# Designing a minibinder against CutA

The binder covers a mixed surface of the divalent-cation tolerance protein CutA: strands that display aromatic side chains, next to loops rich in aspartate.

Target sequence: MTNRDFIVVTTTHDDEAKARELAAAVVRERLAACAQVYAVRSVYWWDGEVQDASEWRIDLKTRAAVGDRLAARIGELHSYDTPEIIGVPVVTGSSAYLDWVRAETTG

Starting binder, 86 residues: SPRRAVERAAELARRDLRRGARRLQELAETPPDRLMKAFARALIEALRELGLDDEADRLEEEYEAFPSDSKRLRRVIREILAELAR

Predicted structure:
């Protein structure tokens, strides 16, 4: 079984309600089979200091063929100028789960 | 922290509002989206301390209505600071 057919696309938002709304929208549109929304701490440089901020990460499971459309749609829906939008290939997964992801994002 | 960075930039505005506003303009272009909520809060506080209550009220209205809309907050902040820098 090839795992090149599936990816996880990730994005973040500083507001849980906005993160959940975005997740619901892309699942409703069949651009992702599943979205997981969870709290993270974001650590990064700004203004000569390391920052530590709350965010909500969204992990979206989908087919690789859908990935560019999903990323574009996230950009349209997001309230950030430059949202984090990254795709990571699924290198392995159970066949039943991956079949489900395919079924939910085909159509 | 956004508070310290904004306070440093606002210190110039206490002596020379136009120059301080230009320094704040430069600073306001630097926060990533995830920091914009905290940056806007800090700027509201700084505007009030400078006696610029109309500007603080204008930003606070947007912040209260749309605190996580970083595009919108950037736009309002740019407008306010450009007016002050003239």
């Amino acid at each position: 079984m090839t795992n090149r057919d599936f990816i996880v696309v990730t994005t973040t938002h500083d507001d849980e309600a906005k993160a959940r709304e975005l997740a619901a929208a892309v699942v409703r549109e069949r651009l992702a089979a599943c979205a997981q929304v969870y709290a993270v701490r974001s650590v990064y440089w700004w203004d000569g200091e390391v920052q530590d901020a709350s965010e909500w990460r969204i992990d979206l499971k989908t087919r690789a063929a859908v990935g560019d459309r999903l990323a574009a749609r996230i950009g349209e829906l997001h309230s950030y100028d430059t949202p984090e939008i990254i795709g990571v290939p699924v290198v392995t997964g159970s066949s039943a789960y991956l079949d489900w992801v395919r079924a939910e994002t085909t159509g | 922290s956004p508070r310290r960075a904004v306070e440093r930039a606002a210190e110039l505005a206490r002596r020379d509002l136009r120059r301080g506003a230009r320094r704040l303009q430069e600073l306001a272009e630097t926060p990533p989206d995830r920091l914009m909520k905290a940056f806007a809060r800090a700027l509201i506080e700084a505007l009030r301390e400078l006696g610029l209550d109309d500007e603080a009220d204008r930003l606070e209205e947007e912040y209260e209505a749309f605190p996580s809309d970083s595009k919108r907050l950037r736009r309002v902040i740019r407008e306010i600071l450009a007016e002050l820098a003239r």

All structures and binding effects described here are computed predictions, not laboratory measurements. Every substitution is made in the binder, and each design is compared with the running best, initially the starting sequence.

## Design 1

Problem: What does methionine in place of Leu35 do to the binder's predicted affinity?

Solution: It raises it. In helix 3, leucine touches only the target's Trp46, while methionine also reaches Tyr44 and Gln51. The longer, flexible chain probably fits this patch better, although binder Phe39 loses contact with Trp46. Met35 is carried forward.

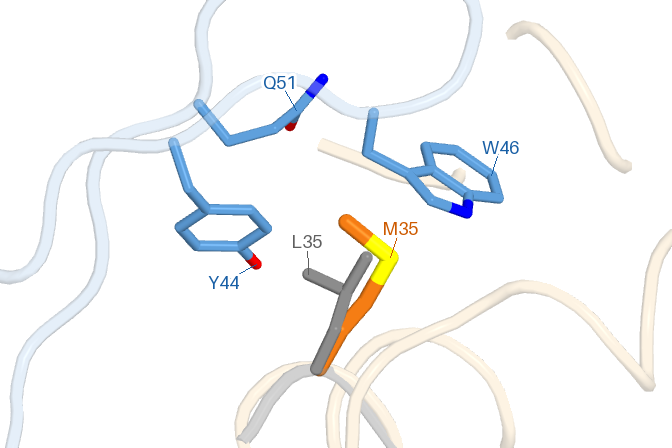
Methionine (orange) in place of Leu35 (gray), with target Tyr44, Trp46 and Gln51 (blue). In every panel, a dashed line is a polar contact in that particular model; a bond that most other predictions lack is treated as absent in the text.

## Design 2

Problem: Do arginine in place of Leu27, histidine in place of Asp69 and arginine in place of Lys71 bring about stronger predicted binding?

Solution: No, predicted binding weakens. Position 27 trades packing against target Trp46 for a salt bridge to Asp47, and binder Pro2 also leaves Trp46. Position 69 still touches target Ser79, while Arg71 pairs with target Asp81 but loses lysine's packing. No single substitution can be blamed.

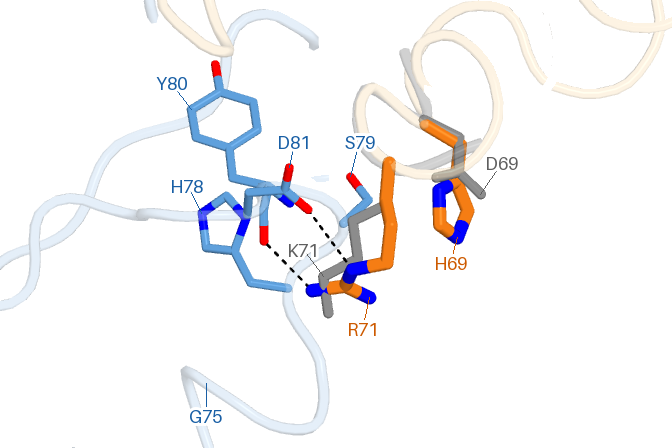
Arginine in place of Lys71 and histidine in place of Asp69, with target Ser79, Tyr80 and Asp81.

## Design 3

Problem: Say what tryptophan in place of Arg34 does to the modelled interaction.

Solution: It loosens it. From helix 3, tryptophan adds a hydrogen bond to target Tyr44 and contact with Tyr80, but gives up the salt bridge to Glu55. Charge pairing seems to be worth more here than a large ring.

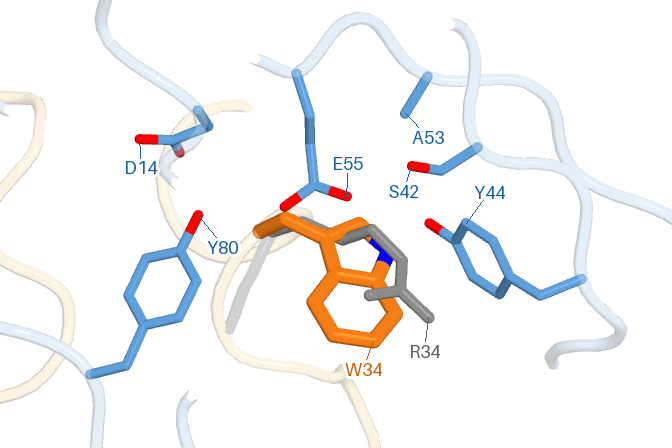
Tryptophan in place of Arg34, with target Tyr44, Glu55 and Tyr80.

## Design 4

Problem: Are serine in place of Thr30, arginine in place of Lys37 and tryptophan in place of Ser68 bad news for predicted binding?

Solution: No, they are good news. Ser30 keeps threonine's hydrogen bonds to target Trp46. Lys37 only grazes target Asp14, whereas Arg37 forms a salt bridge with Asp15. Trp68, in a loop, extends the packing from target Asp15 to Lys18 and Ser79. Elsewhere, binder Phe39 returns to Trp46 and binder Lys71 loses a backbone hydrogen bond. The credit cannot be divided, and all three substitutions are carried forward.

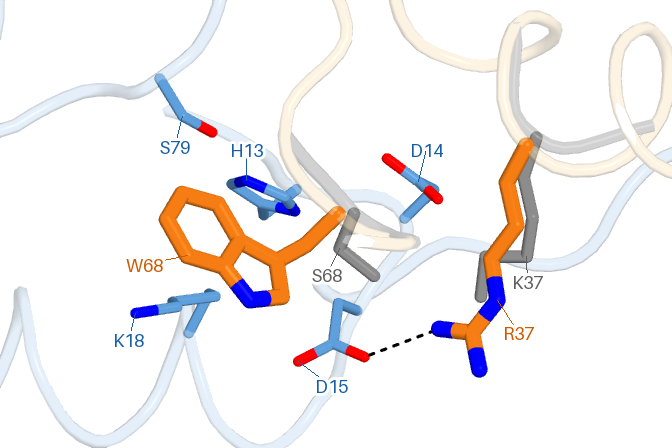
Tryptophan in place of Ser68 and arginine in place of Lys37, with target Asp14, Asp15, Lys18 and Ser79.

## Design 5

Problem: What does alanine in place of Leu52 do to the computed affinity?

Solution: Nothing meaningful; it holds steady. Neither side chain at this loop position makes lasting contact with the target. The running best keeps Leu52.

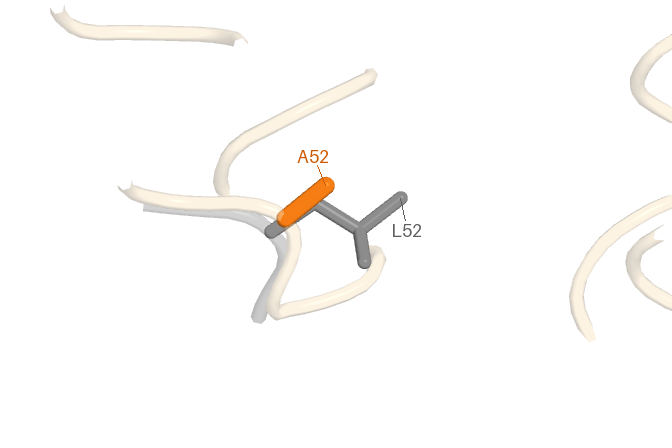
Alanine in place of Leu52, with no target residue near enough to draw.

## Design 6

Problem: Do proline in place of Ser1, tyrosine in place of Asp33 and phenylalanine in place of Trp68 strengthen predicted binding?

Solution: No, it weakens greatly, and the binder can no longer be placed reliably. In the running best, Ser1 hydrogen-bonds to target Gln51, Asp33 bonds to the backbone of target Asp81 and Thr82, and Trp68 rests on target Asp15, Lys18 and Ser79. Without a trustworthy structure, the damage cannot be traced.

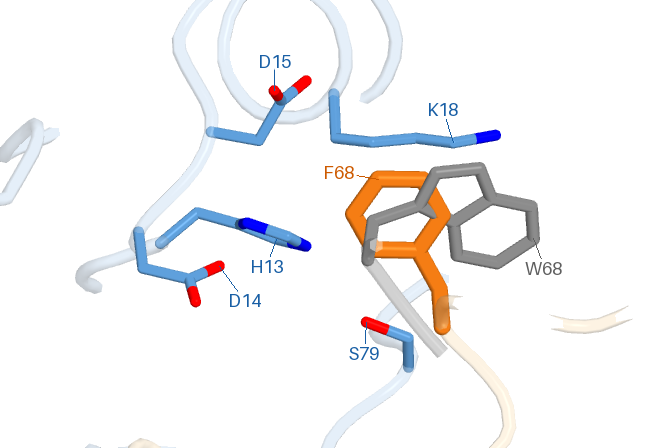
Phenylalanine in place of Trp68, with target Asp15, Lys18 and Ser79.

## Design 7

Problem: Say what lysine in place of Leu27 does to the predicted interaction.

Solution: It loosens it. Like arginine in design 2, lysine at this helix 2 position pairs with target Asp47 and leaves Trp46, as binder Pro2 does again. An exposed salt bridge apparently cannot replace nonpolar cover for that ring.

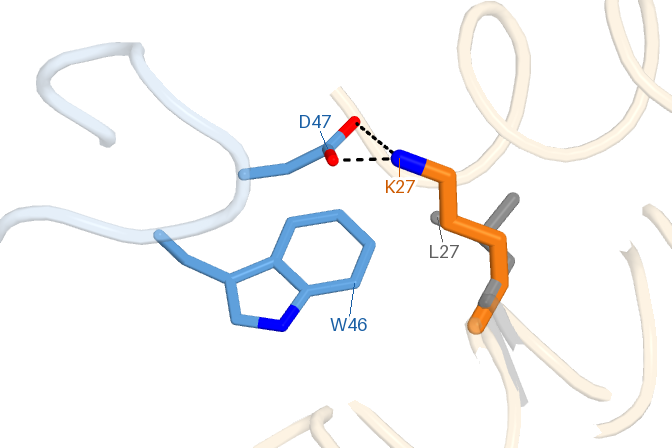
Lysine in place of Leu27, with target Trp46 and Asp47.

## Design 8

Problem: Is glutamine in place of Phe39 bad news for predicted binding?

Solution: Yes, very bad news. Phenylalanine in helix 3 lies against target Trp46, while glutamine makes no consistent contact. Binder Pro2 and Met35 also lose touch with target Trp46 and Gln51, respectively. Since design 1 improves despite losing the Phe39 contact, the ring may matter chiefly by supporting its neighbours.

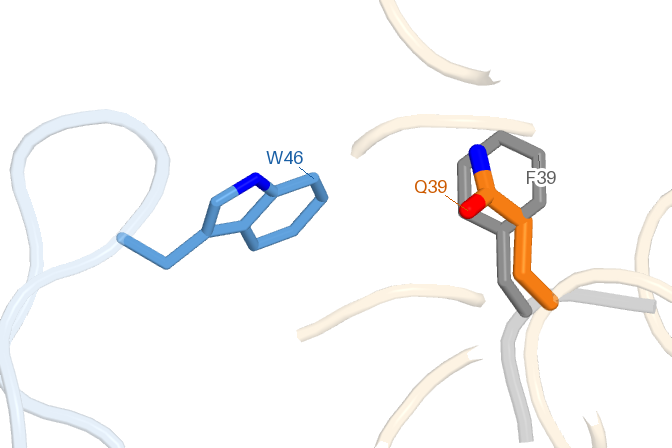
Glutamine in place of Phe39, with target Trp46.

## Design 9

Problem: What do valine in place of Pro2, phenylalanine in place of Asp33 and valine in place of Arg34 do to the expected affinity?

Solution: They lower it sharply, and no dependable complex emerges. Beforehand, Pro2 touches target Trp46, Asp33 bonds to the target backbone, and Arg34 lies along target Tyr44 and Glu55. Removing two adjacent polar side chains is a plausible cause, but is not isolated.

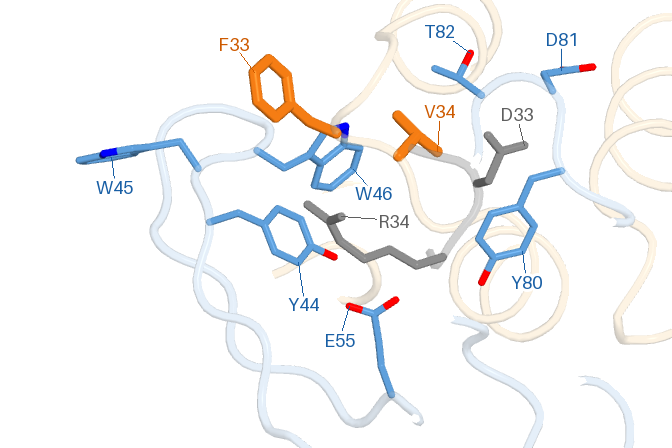
Phenylalanine in place of Asp33 and valine in place of Arg34, laid onto the earlier pose, with target Tyr44, Glu55, Asp81 and Thr82.

## Design 10

Problem: Does tyrosine in place of Lys71 give stronger predicted binding than that of the running best?

Solution: No, it becomes far weaker. From helix 5, lysine lies along target Ser79, Tyr80 and Asp81, whereas tyrosine merely brushes Asp81. Other contacts rearrange, and binder Trp68 stops packing against Ser79. A rigid ring probably cannot follow this loop as lysine does.

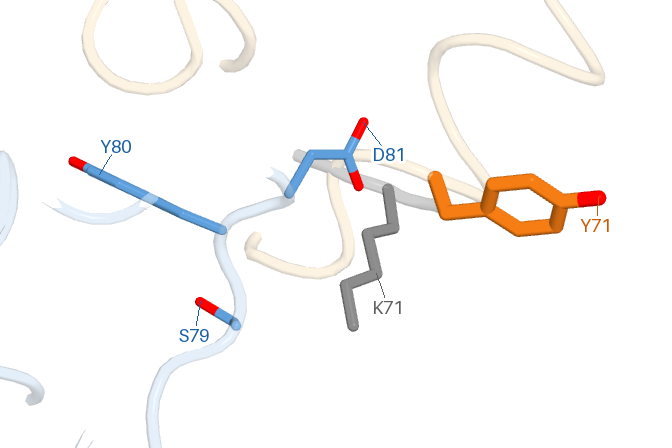
Tyrosine in place of Lys71, with target Ser79, Tyr80 and Asp81.

## Design 11

Problem: Say what alanine in place of Pro31 does to the modelled interaction.

Solution: It tightens it. Both loop residues touch target Trp46, but binder Leu27 now reaches target Asp47, and Lys71 recovers its backbone hydrogen bond with target Ser79. Removing proline's constraint may let the binder settle more closely. Ala31 is carried forward.

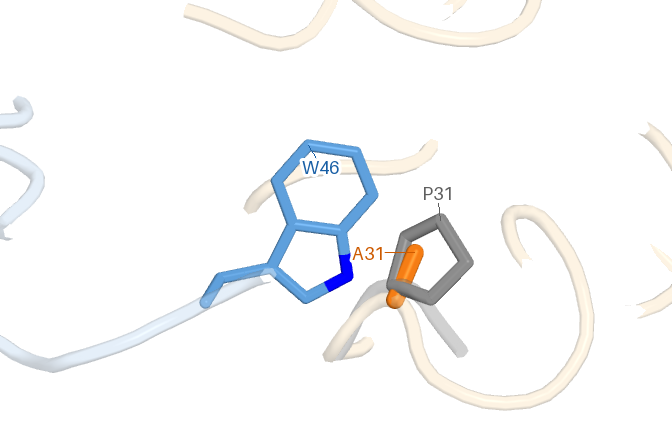
Alanine in place of Pro31, with target Trp46.

## Design 12

Problem: Are lysine in place of Asp33, phenylalanine in place of Arg34 and threonine in place of Arg37 bad news for predicted binding?

Solution: Yes, severely so, and the binder's position becomes uncertain. The original helix 3 residues supply hydrogen bonds to the target backbone and salt bridges to target Glu55 and Asp15. Replacing them together probably removes too much polar anchoring.

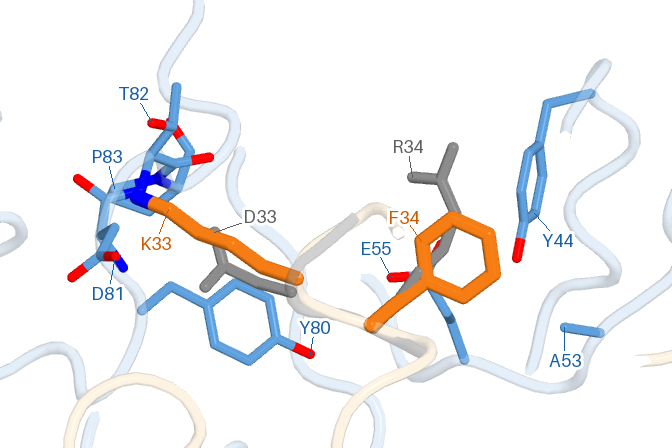
Lysine in place of Asp33 and phenylalanine in place of Arg34, laid onto the earlier pose, with target Tyr44, Glu55, Asp81 and Thr82.

## Design 13

Problem: What does asparagine in place of Asp33 do to the predicted affinity?

Solution: It stays about the same. Aspartate sits near the like-charged target Asp81. Neutral asparagine hydrogen-bonds to that residue and keeps the contacts with target Tyr80 and Thr82, but the bond to Asp81's backbone goes, as does binder Lys71's backbone bond. Gains and losses may cancel. Asp33 stays.

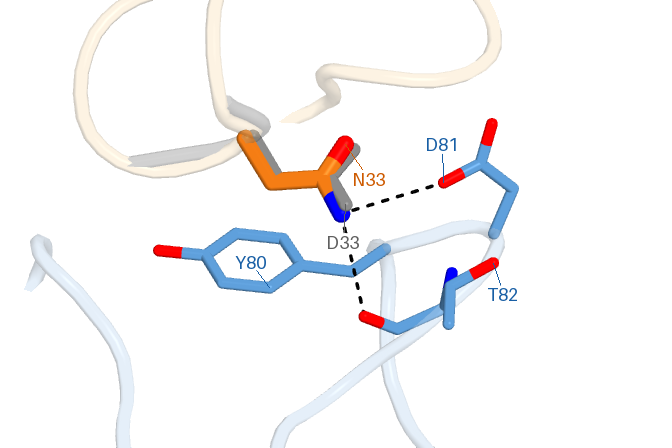
Asparagine in place of Asp33, with target Tyr80, Asp81 and Thr82.

## Design 14

Problem: Do valine in place of Ala38, arginine in place of Trp68 and arginine in place of Lys71 bring about stronger computed binding?

Solution: No, it weakens. Position 38 has no lasting target contact either way. Arg68 gains a salt bridge to target Asp15 while binder Arg37 loses its own, suggesting competition. Arg71 exchanges packing for hydrogen bonds to the backbone of target His78 and Tyr80. Each substitution's share is unknown.

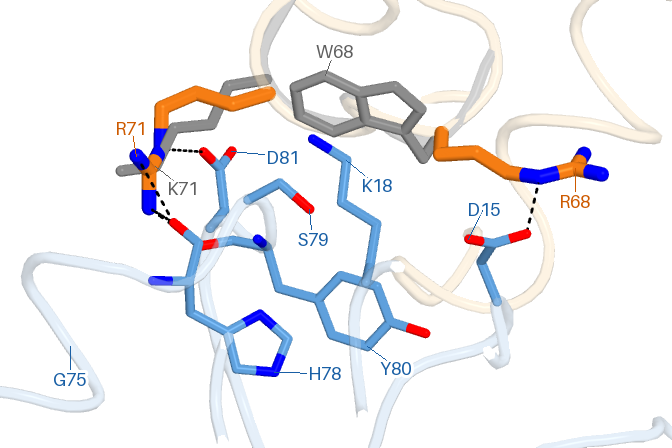
Arginine in place of both Trp68 and Lys71, with target Asp15, Lys18, His78, Ser79 and Tyr80.

## Design 15

Problem: Say what glutamate in place of Trp68 does to the predicted interaction.

Solution: It loosens it. Glutamate pairs with target Lys18 and keeps the backbone hydrogen bond to Ser79, but no longer packs against that serine. Tryptophan's broad face probably suits this spot better than a negative charge beside target Asp15.

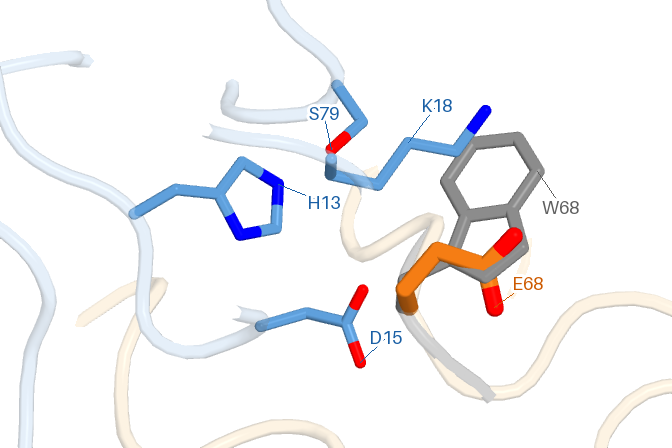
Glutamate in place of Trp68, with target Asp15, Lys18 and Ser79.

## Design 16

Problem: Is valine in place of Ala31 bad news for predicted binding?

Solution: Yes, it is. Both residues touch target Trp46, and binder Arg34 even gains contact with target Tyr80, so the contacts do not explain the result. Ala31 stays.

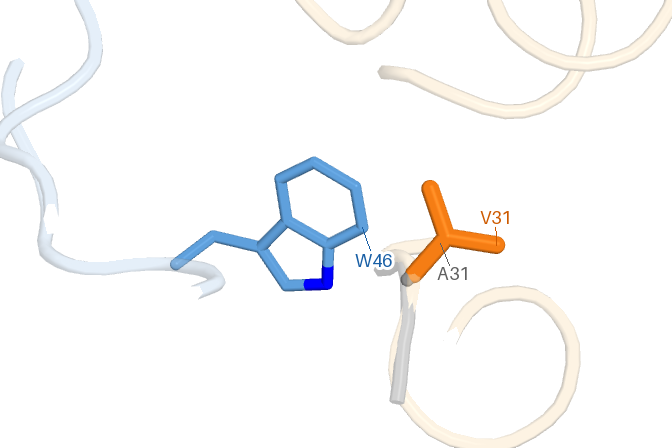
Valine in place of Ala31, with target Trp46.

## The overall best

Design 11 is the best, with predicted binding far better than at the start. It carries Ser30, Ala31, Met35, Arg37 and Trp68.

Final sequence: SPRRAVERAAELARRDLRRGARRLQELAESAPDRMMRAFARALIEALRELGLDDEADRLEEEYEAFPWDSKRLRRVIREILAELAR

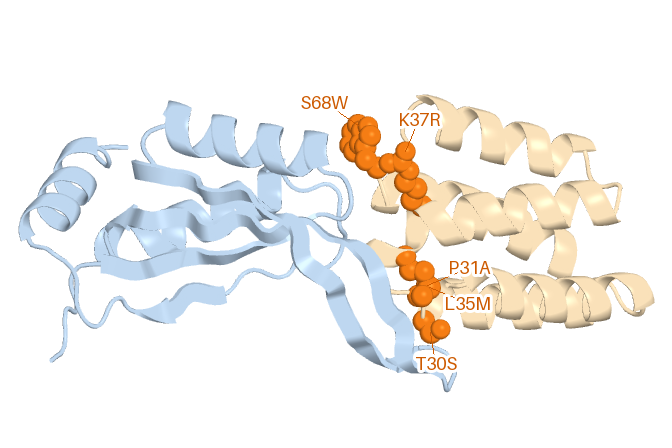
The final complex, with the target pale blue, the binder pale orange and the substituted side chains as orange spheres.

## What CutA wants from a binder

Around target Trp46 and Tyr44, the predictions favor nonpolar binder side chains: leucine at 27, a small alanine at 31 and flexible methionine at 35. They also favor keeping Phe39, perhaps as structural support, since it is not among the final direct contacts.

Toward the target's acidic residues, they favor a short hydrogen-bonding side chain at 33, either aspartate or asparagine, and arginine at 34 opposite Glu55. Arginine at 37 pairs with target Asp15, although its benefit is never isolated.

Around target Ser79, they favor a broad tryptophan at 68 and a slender lysine at 71.

The predictions argue against trading packing for a salt bridge at 27 or 68, and against valine at 31, tryptophan at 34, glutamine at 39 and tyrosine at 71. Large replacements at 33 also call for caution: every design containing one loses its reliable placement, though always alongside other substitutions.